The target is an RNA-binding protein from a Paracoccaceae bacterium, or possibly one domain of it. The binding site spans several strands, their connecting loops and the target's C-terminal end. The binder is an antibody Fv.

Target sequence: MKELEHCRIDKWLWACRFFKTRSISHKVVEHGKVRLNGRKLRKPSTLLRITDVITLTRGDSVIVVRVLSLPLHRGSAKNSADWYANI

Starting design: VH: QVQLVQSGAEVKKPGASVKVSCRASGYTKYFYLISWVRQAPGQGLEWMGWIFFNFRFTDYSQKLQGRVTMTTDTSTNTVYMELRTLQSDDTAVYYCARRNYSRANKQNKKNKSVWGQGTTVTVSS VL: DVVMTQSPLSLPVTLGQPASISCRSSQSLDIFGFDYVVNWFQQGPGQSPRRLIYKSSSLDSGVPDRFSGSGSGTDFTLKISRVEAEDVGVYYCMQRDFFTSTFGGGTKVEIK

The predicted pose of the binder on its target:
Amino acid sequence: MKELEHCRIDKWLWACRFFKTRSISHKVVEHGKVRLNGRKLRKPSTLLRITDVITLTRGDSVIVVRVLSLPLHRGSAKNSADWYANI
Amino acid sequence: QVQLVQSGAEVKKPGASVKVSCRASGYTKYFYLISWVRQAPGQGLEWMGWIFFNFRFTDYSQKLQGRVTMTTDTSTNTVYMELRTLQSDDTAVYYCARRNYSRANKQNKKNKSVWGQGTTVTVSS
Amino acid sequence: DVVMTQSPLSLPVTLGQPASISCRSSQSLDIFGFDYVVNWFQQGPGQSPRRLIYKSSSLDSGVPDRFSGSGSGTDFTLKISRVEAEDVGVYYCMQRDFFTSTFGGGTKVEIK
């Protein structure tokens, strides 16, 4: 089988509109602001799979989402919310 | 309307371990982060670590790494904090506190902070 | 680790007068694209701590509006516009570097 669709976590975070730019998403992961399936993550190029659980913070609050889609481009505010599920 | 109820006071000798419980009352289908904070007599607050209730993800302060373990029991909505190899300077009041959870694409207007009542642990010869 | 330094350590105040507490971080908390978090807590005698301010300036639920928070970068301030008897206790700032946290040393507020 050919290599399946993959998405870097930093690109995914940007594509899903968690952060305004890919550069911001990259720095957020490098600074340990994101967990993947519970593990602290420092490598922004880490590849995601559908069903992966991503934990991040926004302000004083924790956000936990499950990956539903692996987009290759930044979505609109409406469409990007369909690419993950709050859990 | 969530409350955190902690186990009772403990007296321990140096070298022993203590396991403090923190039970959440109320509906808990959402994921919770529970932090543990301690306060030695006459001193300030010291963050110890946290545990993500439903996934048992943890992170501990560098000072306590290797001596502290946090676990959960989801059937009773309870978090446990165990501190091993106790010394006299571990004498403190131990608090659990809930950290907020919010939905990714929503603004959370009600940001509630919930603390347990504290558990006094005394370590003496 | 980020160190949070509070001043003053002790703050005697007269009822009805303003009070101001400073907190300084050893590193800038103003990271491009990050939400920095500085929280303020109050602890009365024999009580559990309670959060007053989150995200530097947002009032927690049930906290009187005489409390306010401000600051950015390394310098953060908690203000009480008119001190009341119930405000006695020890105040702590706390930074939260995503999942980890560091408390300041505390400021004891007393009525005098």
């Amino acid at each position: 089988m050919k290599e399946l669709e993959h998405c870097r976590i930093d690109k995914w975070l940007w594509a899903c509109r968690f952060f305004k730019t890919r550069s911001i998403s990259h720095k957020v992961v490098e600074h340990g602001k994101v967990r993947l399936n519970g593990r602290k993550l420092r490598k922004p190029s880490t590849l995601l799979r559908i069903t992966d659980v991503i934990t991040l913070t926004r302000g004083d609050s924790v956000i936990v989402v499950r990956v539903l889609s692996l987009p290759l481009h930044r979505g609109s505010a409406k469409n990007s919310a369909d690419w993950y599920a709050n859990i | 309307q969530v409350q955190l109820v902690q186990s009772g006071a403990e007296v321990k000798k140096p070298g022993a371990s203590v396991k403090v419980s923190c039970r959440a009352s109320g509906y808990t289908k959402y994921f919770y982060l529970i932090s543990w904070v301690r306060q030695a007599p006459g001193q300030g607050l010291e963050w110890m670590g946290w545990i993500f209730f439903n996934f048992r993800f943890t992170d501990y302060s560098q000072k306590l790494q290797g001596r502290v373990t946090m676990t959960t029991d989801t059937s009773t909505n309870t978090v446990y904090m165990e501190l091993r190899t106790l010394q006299s300077d571990d004498t403190a009041v131990y608090y659990c506190a809930r950290r907020n959870y919010s939905r990714a694409n929503k603004q959370n207007k009600k940001n509630k902070s919930v603390w347990g009542q504290g558990t006094t642990v005394t370590v003496s010869s | 680790d980020v160190v949070m330094t509070q001043s003053p350590l002790s703050l005697p105040v007269t009822l009805g007068q303003p009070a101001s507490i400073s907190c300084r971080s050893s590193q800038s908390l103003d990271i491009f694209g990050f939400d920095y978090v500085v929280n303020w807590f109050q602890q009365g005698p024999g009580q559990s701590p309670r959060r007053l301010i989150y995200k530097s300036s947002s009032l927690d639920s049930g906290v009187p509006d005489r409390f306010s928070g401000s600051g950015s970068g390394t310098d953060f301030t908690l203000k009480i516009s008119r001190v009341e008897a119930e405000d006695v206790g020890v105040y702590y700032c706390m930074q939260r570097d995503f999942f980890t946290s560091t408390f300041g040393g505390g400021t004891k507020v007393e009525i005098k």

Numbering runs sequentially along each chain. Binder residues are marked VH or VL, and unmarked residues belong to the target. Nothing here is measured: every structure and outcome is a computational prediction. Each variant is built on and compared with the baseline, the best design so far, and its mutations are kept only if it does better.

Weaker or stronger: the binder with VH F57H/VH A104N/VL R96K? In the baseline, VH Phe57 lies against Asn37 and Gly38, and VL Arg96 forms a salt bridge with Asp60. VH Ala104, in CDR-H3, sits against Phe18 and Tyr84 while its backbone hydrogen-bonds to Arg58 and Asn86.

Result: Predicted to be far weaker. The variant cannot be placed reliably on the target. Asparagine may crowd the alanine's aromatic neighbours, and lysine may pair less well with Asp60, but the effects cannot be separated.

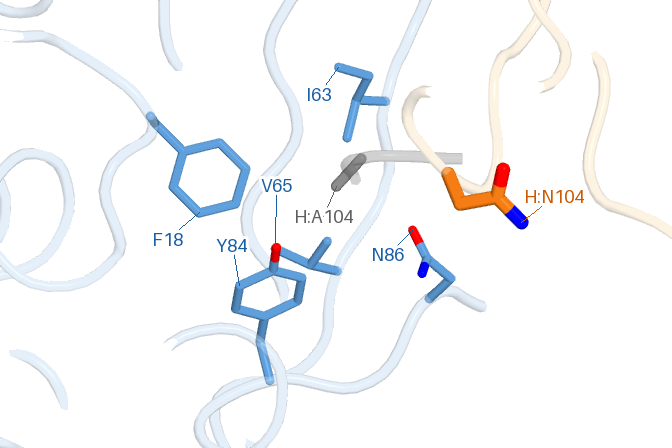
VH A104N overlaid on the baseline pose near Phe18, Tyr84 and Asn86, with the old side chain gray, the new one orange and target residues blue. In every panel, a dashed line is a polar contact in that particular model; some don't hold up in repeat predictions, and the text doesn't count them.

Is VH N105M/VL N39K favourable or unfavourable for binding? VH Asn105 only grazes Ala81 and Tyr84, while VL Asn39 hydrogen-bonds to Asp60.

Result: Strongly unfavourable in the prediction, with no dependable binding mode. Lysine might seem a natural partner for Asp60, but VL Arg51 and VL Arg96 already pair with it. A third long, positive side chain may not fit, though the methionine could also be responsible.

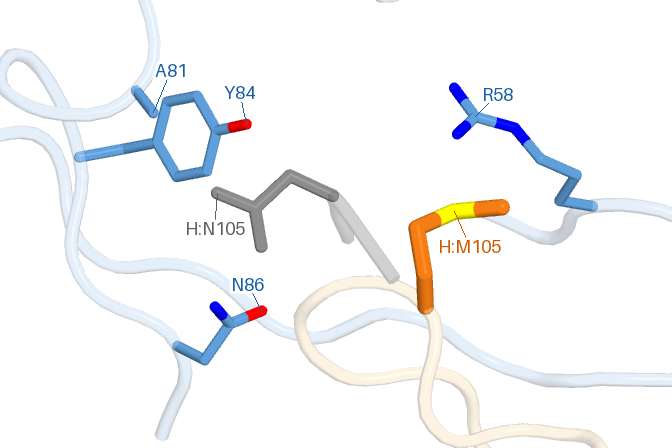
VH N105M overlaid on the baseline pose near Arg58, Ala81, Tyr84 and Asn86.

If VH F52S/VH F55Y/VH Y101G were built, would it beat the baseline? VH Phe52 touches Val64 and VH Phe55 touches Ile87. VH Tyr101 contacts both and hydrogen-bonds to the Ile87 backbone.

Result: Probably not; they are predicted to be about even. The serine loses contact and the glycine just brushes Val62. However, VH Tyr55 covers both Val64 and Ile87, and VH Phe31 gains Val62, so neighbouring rings may compensate on this hydrophobic patch.

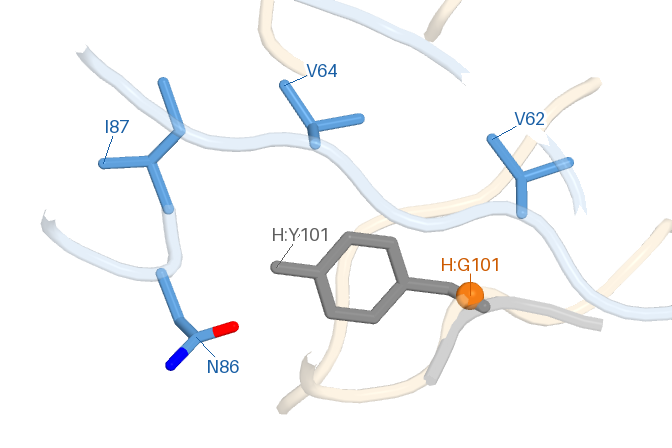
VH Y101G beside Val62, Val64, Asn86 and Ile87.

Does VH F57R/VL D35E/VL R96S raise, lower or preserve binding? Besides replacing the ring at Asn37 and Gly38, it alters VL Asp35, which hydrogen-bonds to the Gly59 backbone, and VL Arg96, a partner of Asp60.

Result: It lowers predicted binding, and the pose becomes uncertain. Serine cannot supply the salt bridge, and the new arginine may be repelled by nearby Arg35 and Lys40.

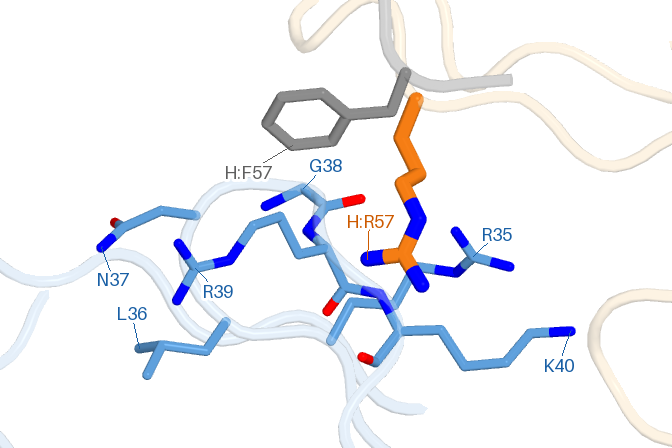
VH F57R overlaid on the baseline pose near Arg35, Asn37, Gly38 and Lys40.

What does VH F52W/VH A104L/VL F99L do to affinity? The original residues rest on Val64 (VH Phe52), Phe18 and Tyr84 (VH Ala104), and Arg35 and Thr55 (VL Phe99).

Result: It sharply lowers predicted affinity, leaving no trustworthy pose. All three replacements are hydrophobic, which suggests a problem of shape. Leucine may be too large at VH 104, or a poor substitute for the flat ring at VL 99.

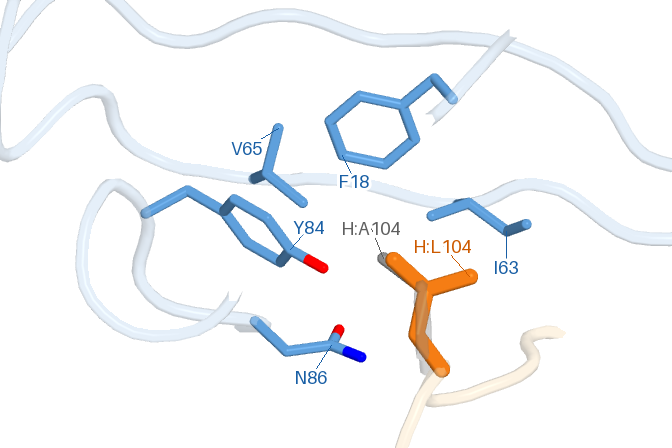
VH A104L beside Phe18, Ile63, Val65, Tyr84 and Asn86.

Would you regret ordering VH F31Y/VL D35N, as far as binding goes? VH Phe31 leans on Ile87, and VL Asp35 bonds to the Gly59 backbone.

Result: Not really; predicted binding is about the same. The tyrosine keeps the Ile87 contact, while the asparagine has no lasting partner. VL Phe98 takes over Val28 from VL Phe34, VL Phe99 gains Val34, and VL Lys55 leaves Gly59. The lost hydrogen bond appears dispensable.

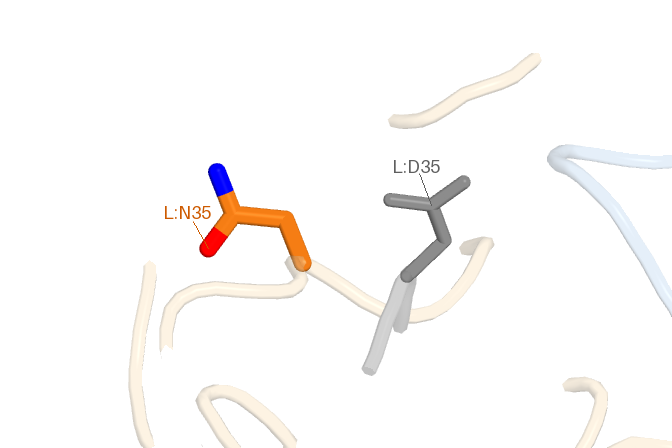
VL D35N, with the baseline overlaid on the variant's pose and no target residue near enough to draw.

Is the binder with VH L33I/VL K55L weaker or stronger? VH Leu33 contacts Val62, and VL Lys55 lies against Gly59.

Result: Neither, according to the prediction. The isoleucine holds Val62, the leucine touches Gly59 and Asp60, and VL Phe99 adds Val34. The lysine has no salt bridge to lose, which may be why an uncharged chain serves equally well.

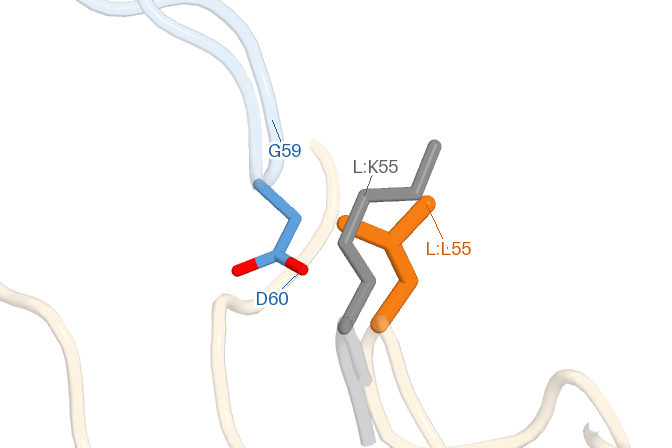
VL K55L beside Gly59 and Asp60.

State whether VL F34W/VL F99R is favourable or unfavourable for binding. VL Phe34 in CDR-L1 touches Val28, and VL Phe99 in CDR-L3 lies over Arg35 and Thr55.

Result: Predicted to be very unfavourable, with no well-defined complex. A ring can stack against Arg35, whereas arginine brings like charge to an already basic surface. That is a plausible cause, although the bulkier tryptophan may contribute.

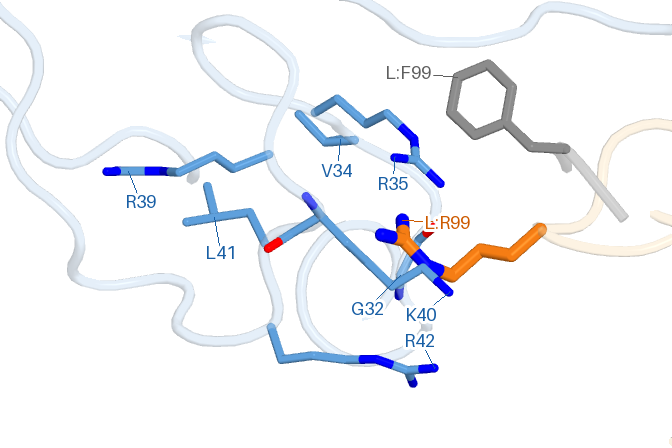
VL F99R overlaid on the baseline pose near Val34, Arg35, Lys40 and Arg42.

Would VH F57Y/VH A104E/VL F98M outdo the baseline? VH Phe57 meets Asn37 and Gly38, VH Ala104 meets Phe18 and Tyr84, and VL Phe98 spreads across Lys33, Val34, Leu56 and Thr57.

Result: Probably not; it is predicted to fall far short, and its placement is unreliable. Glutamate is the leading suspect, since it puts both bulk and charge into the largely nonpolar space around VH Ala104.

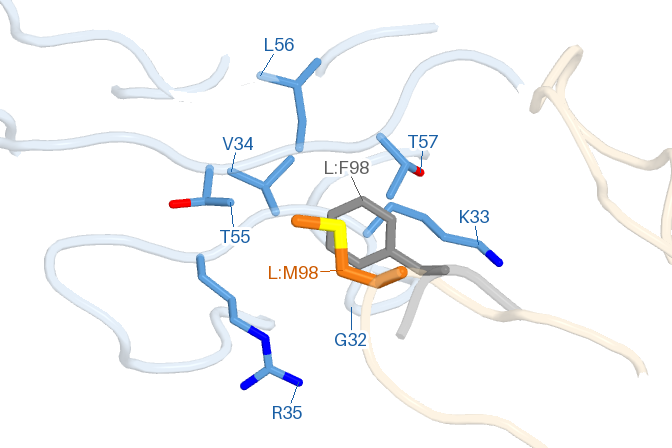
VL F98M beside Lys33, Val34, Leu56 and Thr57.

Is binding raised, lowered or preserved by VH F57N/VH S102Q/VL F34N? The two rings touch Asn37 and Gly38 (VH Phe57) and Val28 (VL Phe34). VH Ser102 makes a backbone-to-backbone hydrogen bond with Val62.

Result: Preserved, in the prediction. VH Asn57 keeps only Gly38, and VL Asn34 disengages. The glutamine retains the backbone bond and adds contact with Ser61. Neither ring seems essential, and VH 102 apparently has room for more than serine.

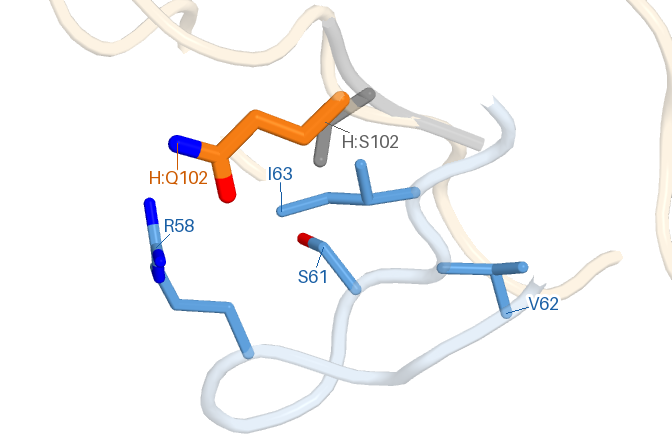
VH S102Q beside Arg58, Ser61, Val62 and Ile63.

How does VH N100R/VL F34G/VL F98G affect affinity? VH Asn100 also pairs its backbone with Val62. The VL rings cover Val28 and the patch of Lys33, Val34, Leu56 and Thr57.

Result: Predicted affinity is essentially unchanged. The arginine keeps the backbone pairing and hydrogen-bonds to Ser61. VL Gly34 loses touch and VL Gly98 only skims Lys33 and Thr57, while VL Phe32 picks up Lys33. Even a ring with many neighbours can evidently be spared, perhaps because other contacts fill in.

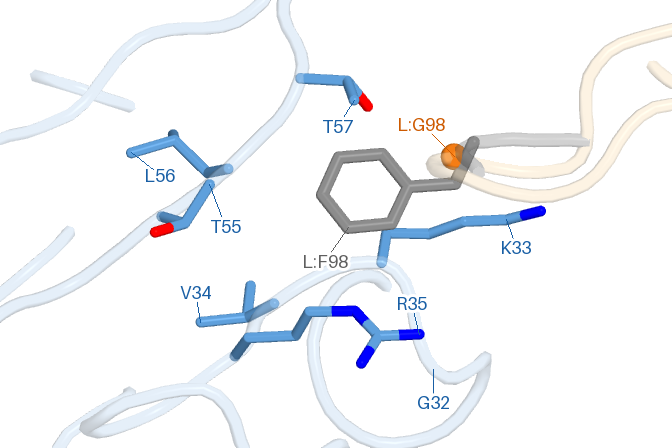
VL F98G beside Lys33, Val34, Leu56 and Thr57.

Is VH F57Q/VH S102Y an order you would regret? It replaces the ring beside Asn37 and Gly38 and the serine whose backbone bonds to Val62.

Result: Not really; binding is expected to stay level. The glutamine touches Gly38 and hydrogen-bonds to Thr55. The tyrosine keeps the backbone bond and lies against Ser61 and Ile63. VH Asn105 settles against Ala81, while VL Lys55 loses Gly59. New contacts do not guarantee a gain.

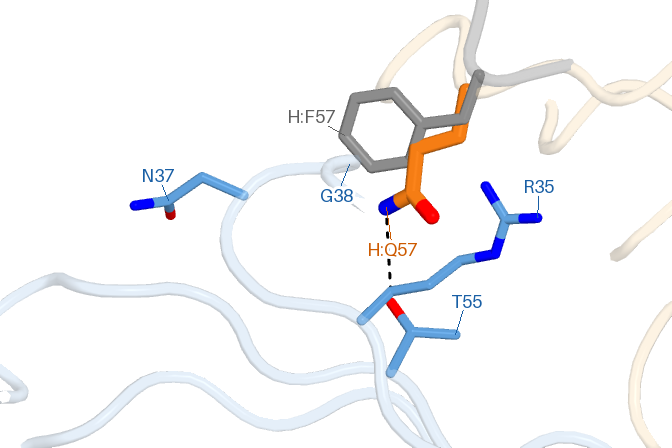
VH F57Q beside Arg35, Asn37, Gly38 and Thr55.

Weaker or stronger with VH D59G/VH N100A? VH Asp59 in CDR-H2 forms a salt bridge with Arg35, and VH Asn100 bonds to Val62 through its backbone.

Result: Weaker, as modelled. The alanine keeps the backbone bond, but the glycine makes no consistent contact. Losing the salt bridge is the likelier cause, though it is not tested alone.

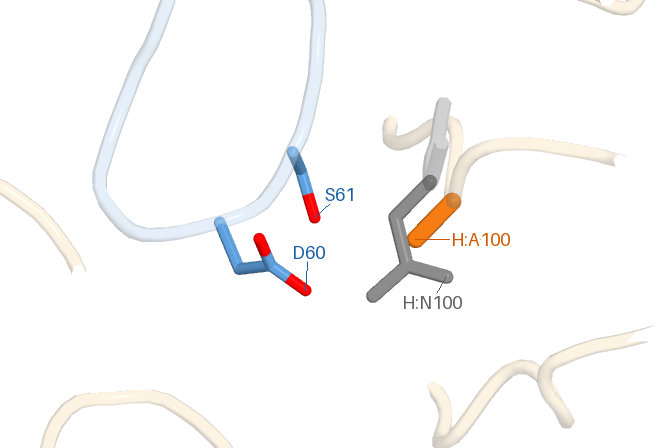
VH N100A beside Asp60 and Ser61.

Is VH F31I/VH L33E/VL Y54W favourable or unfavourable? VH Phe31 rests on Ile87, VH Leu33 on Val62, and the framework residue VL Tyr54 on Asp60.

Result: Markedly unfavourable in the model, which finds no convincing pose. VH 33 accepts isoleucine, but glutamate would press a charge against hydrophobic Val62. Tryptophan could also crowd the groups around Asp60.

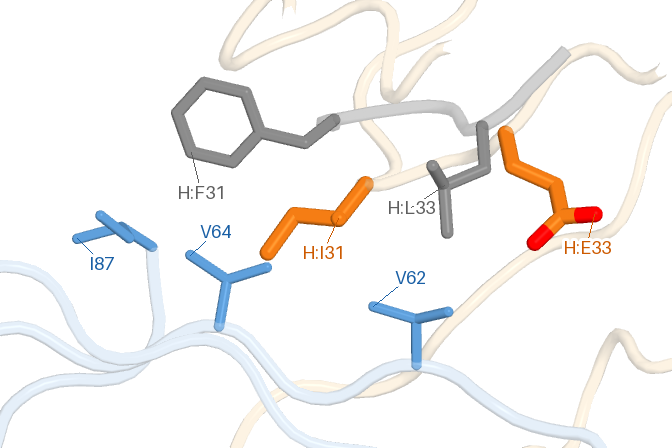
VH F31I and VH L33E overlaid on the baseline pose near Val62, Val64 and Ile87.

Once built, would VH N100K/VL F34G/VL F98G beat the baseline? It again removes the rings on Val28 and the Lys33 patch, now with lysine replacing the asparagine that pairs with Val62.

Result: Probably not; the prediction is roughly a tie. The glycines contribute little, as before. The lysine only grazes Asp60, Ser61 and Val62, and VH Ser102 gains a hydrogen bond to Ser61. Lysine and arginine thus look interchangeable here, despite their different contacts.

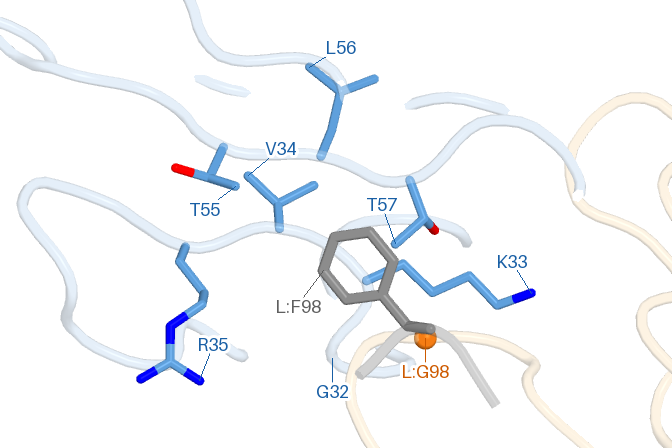
VL F98G in this variant, beside Lys33, Val34, Leu56 and Thr57.

Does VH N100L/VH A104D raise, lower or preserve binding? Both sites lie in CDR-H3, the first paired with Val62 and the second tucked against Phe18 and Tyr84.

Result: It lowers computed binding and leaves the pose in doubt. VH 100 tolerates long side chains, so suspicion falls on the aspartate. All four larger residues tried at VH 104 appear in losing variants, which suggests a tight space, although each comes with other mutations.

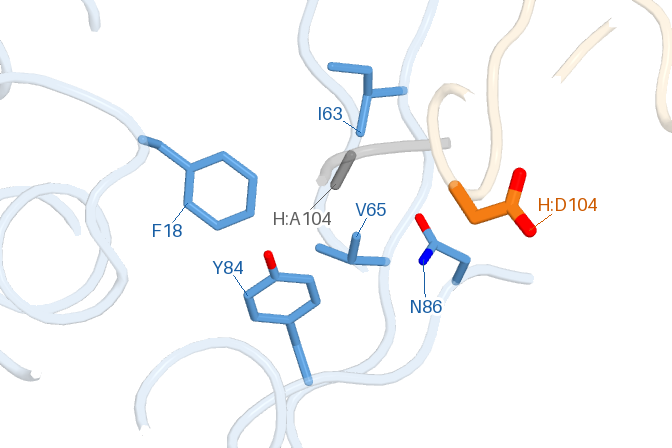
VH A104D overlaid on the baseline pose near Phe18, Ile63, Val65, Tyr84 and Asn86.

What does VH S102I/VL I31D do to affinity? VH Ser102 bonds to the Val62 backbone, and VL Ile31 has no regular contact with the target.

Result: It raises predicted affinity, and this variant becomes the baseline. The isoleucine keeps the bond and lies against Ser61 and Ile63. VH Ala104 gains Ile63 and VH Asn105 gains Ala81, while VL Asp31 stays out of contact. Tyrosine at VH 102 touches the same residues without benefit, so contacts alone do not explain the gain. Isoleucine's preference for an extended backbone may help, as may the aspartate's charge near a basic target.

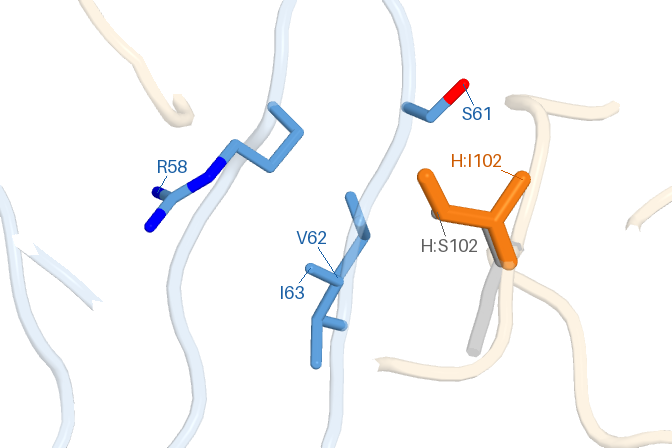
VH S102I beside Arg58, Ser61, Val62 and Ile63.

Would you regret ordering VH F55L/VL G33F/VL F98G? In the new baseline, VH Phe55 touches Ile87, VL Gly33 has no stable contact, and VL Phe98 rests only on Thr57.

Result: No; predicted binding improves, and all three mutations are kept. The leucine holds Ile87, and VL Gly98 just brushes Lys33 and Thr57. VL Phe33 reaches Ile24 and Lys27 on a target helix. VH Asp59 adds a salt bridge to Lys40, while VH Ala104 loses Ile63. Since VL F98G also appears in neutral variants, the new helix contact is an appealing explanation, but it is not isolated.

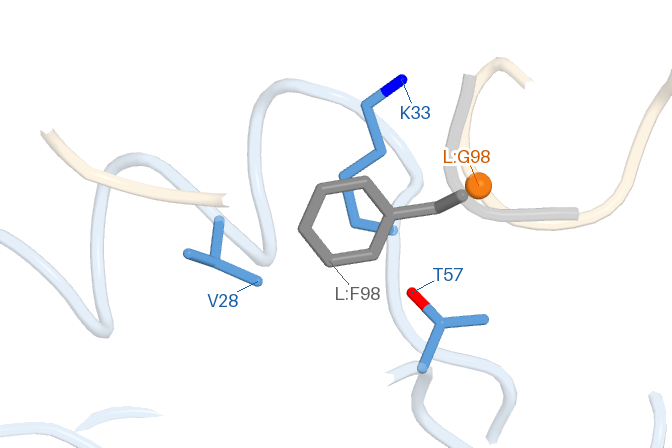
VL F98G beside Val28, Lys33 and Thr57.

This variant is the best overall, carrying VH F55L/VH S102I/VL I31D/VL G33F/VL F98G. It is predicted to bind far better than the starting design, with moderate confidence in the modelled interface.

Final design: VH: QVQLVQSGAEVKKPGASVKVSCRASGYTKYFYLISWVRQAPGQGLEWMGWIFFNLRFTDYSQKLQGRVTMTTDTSTNTVYMELRTLQSDDTAVYYCARRNYIRANKQNKKNKSVWGQGTTVTVSS VL: DVVMTQSPLSLPVTLGQPASISCRSSQSLDDFFFDYVVNWFQQGPGQSPRRLIYKSSSLDSGVPDRFSGSGSGTDFTLKISRVEAEDVGVYYCMQRDGFTSTFGGGTKVEIK

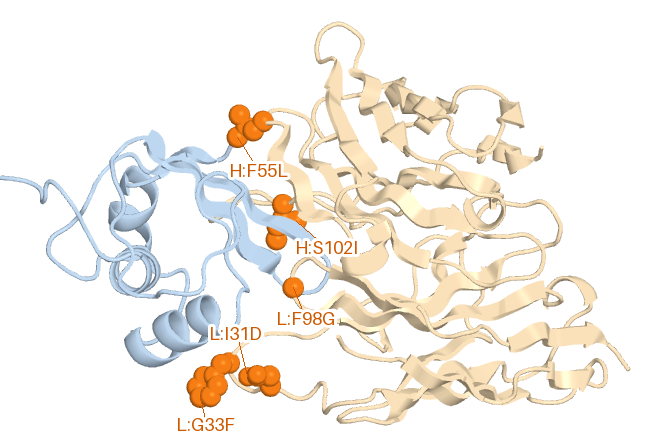
The final complex, with the target pale blue, the binder pale orange and side chains that differ from the start as orange spheres.

What does this target want from a binder? The predictions favour a CDR-H3 that pairs its backbone with Val62 through VH 100 and VH 102, with isoleucine at VH 102 and a small alanine at VH 104 against Phe18 and Tyr84. Asp60 is best left with VL Asn39, VL Arg51 and VL Arg96. Elsewhere, acids meet the target's basic residues: VH Asp59 pairs with Arg35 and Lys40, and VL Asp97 with Lys33. Hydrophobic side chains suit VH 33 over Val62, VL 99 over Arg35 and Thr55, and probably VL 33 against Ile24 and Lys27. The rings at VH 57, VL 34 and VL 98 look replaceable.

Because mutations always come in combination, the cautions are inferences. The predictions argue against enlarging VH 104, placing charge against Val62, disturbing the side chains that bond to Asp60, and either removing the acid beside Arg35 or adding positive charge there.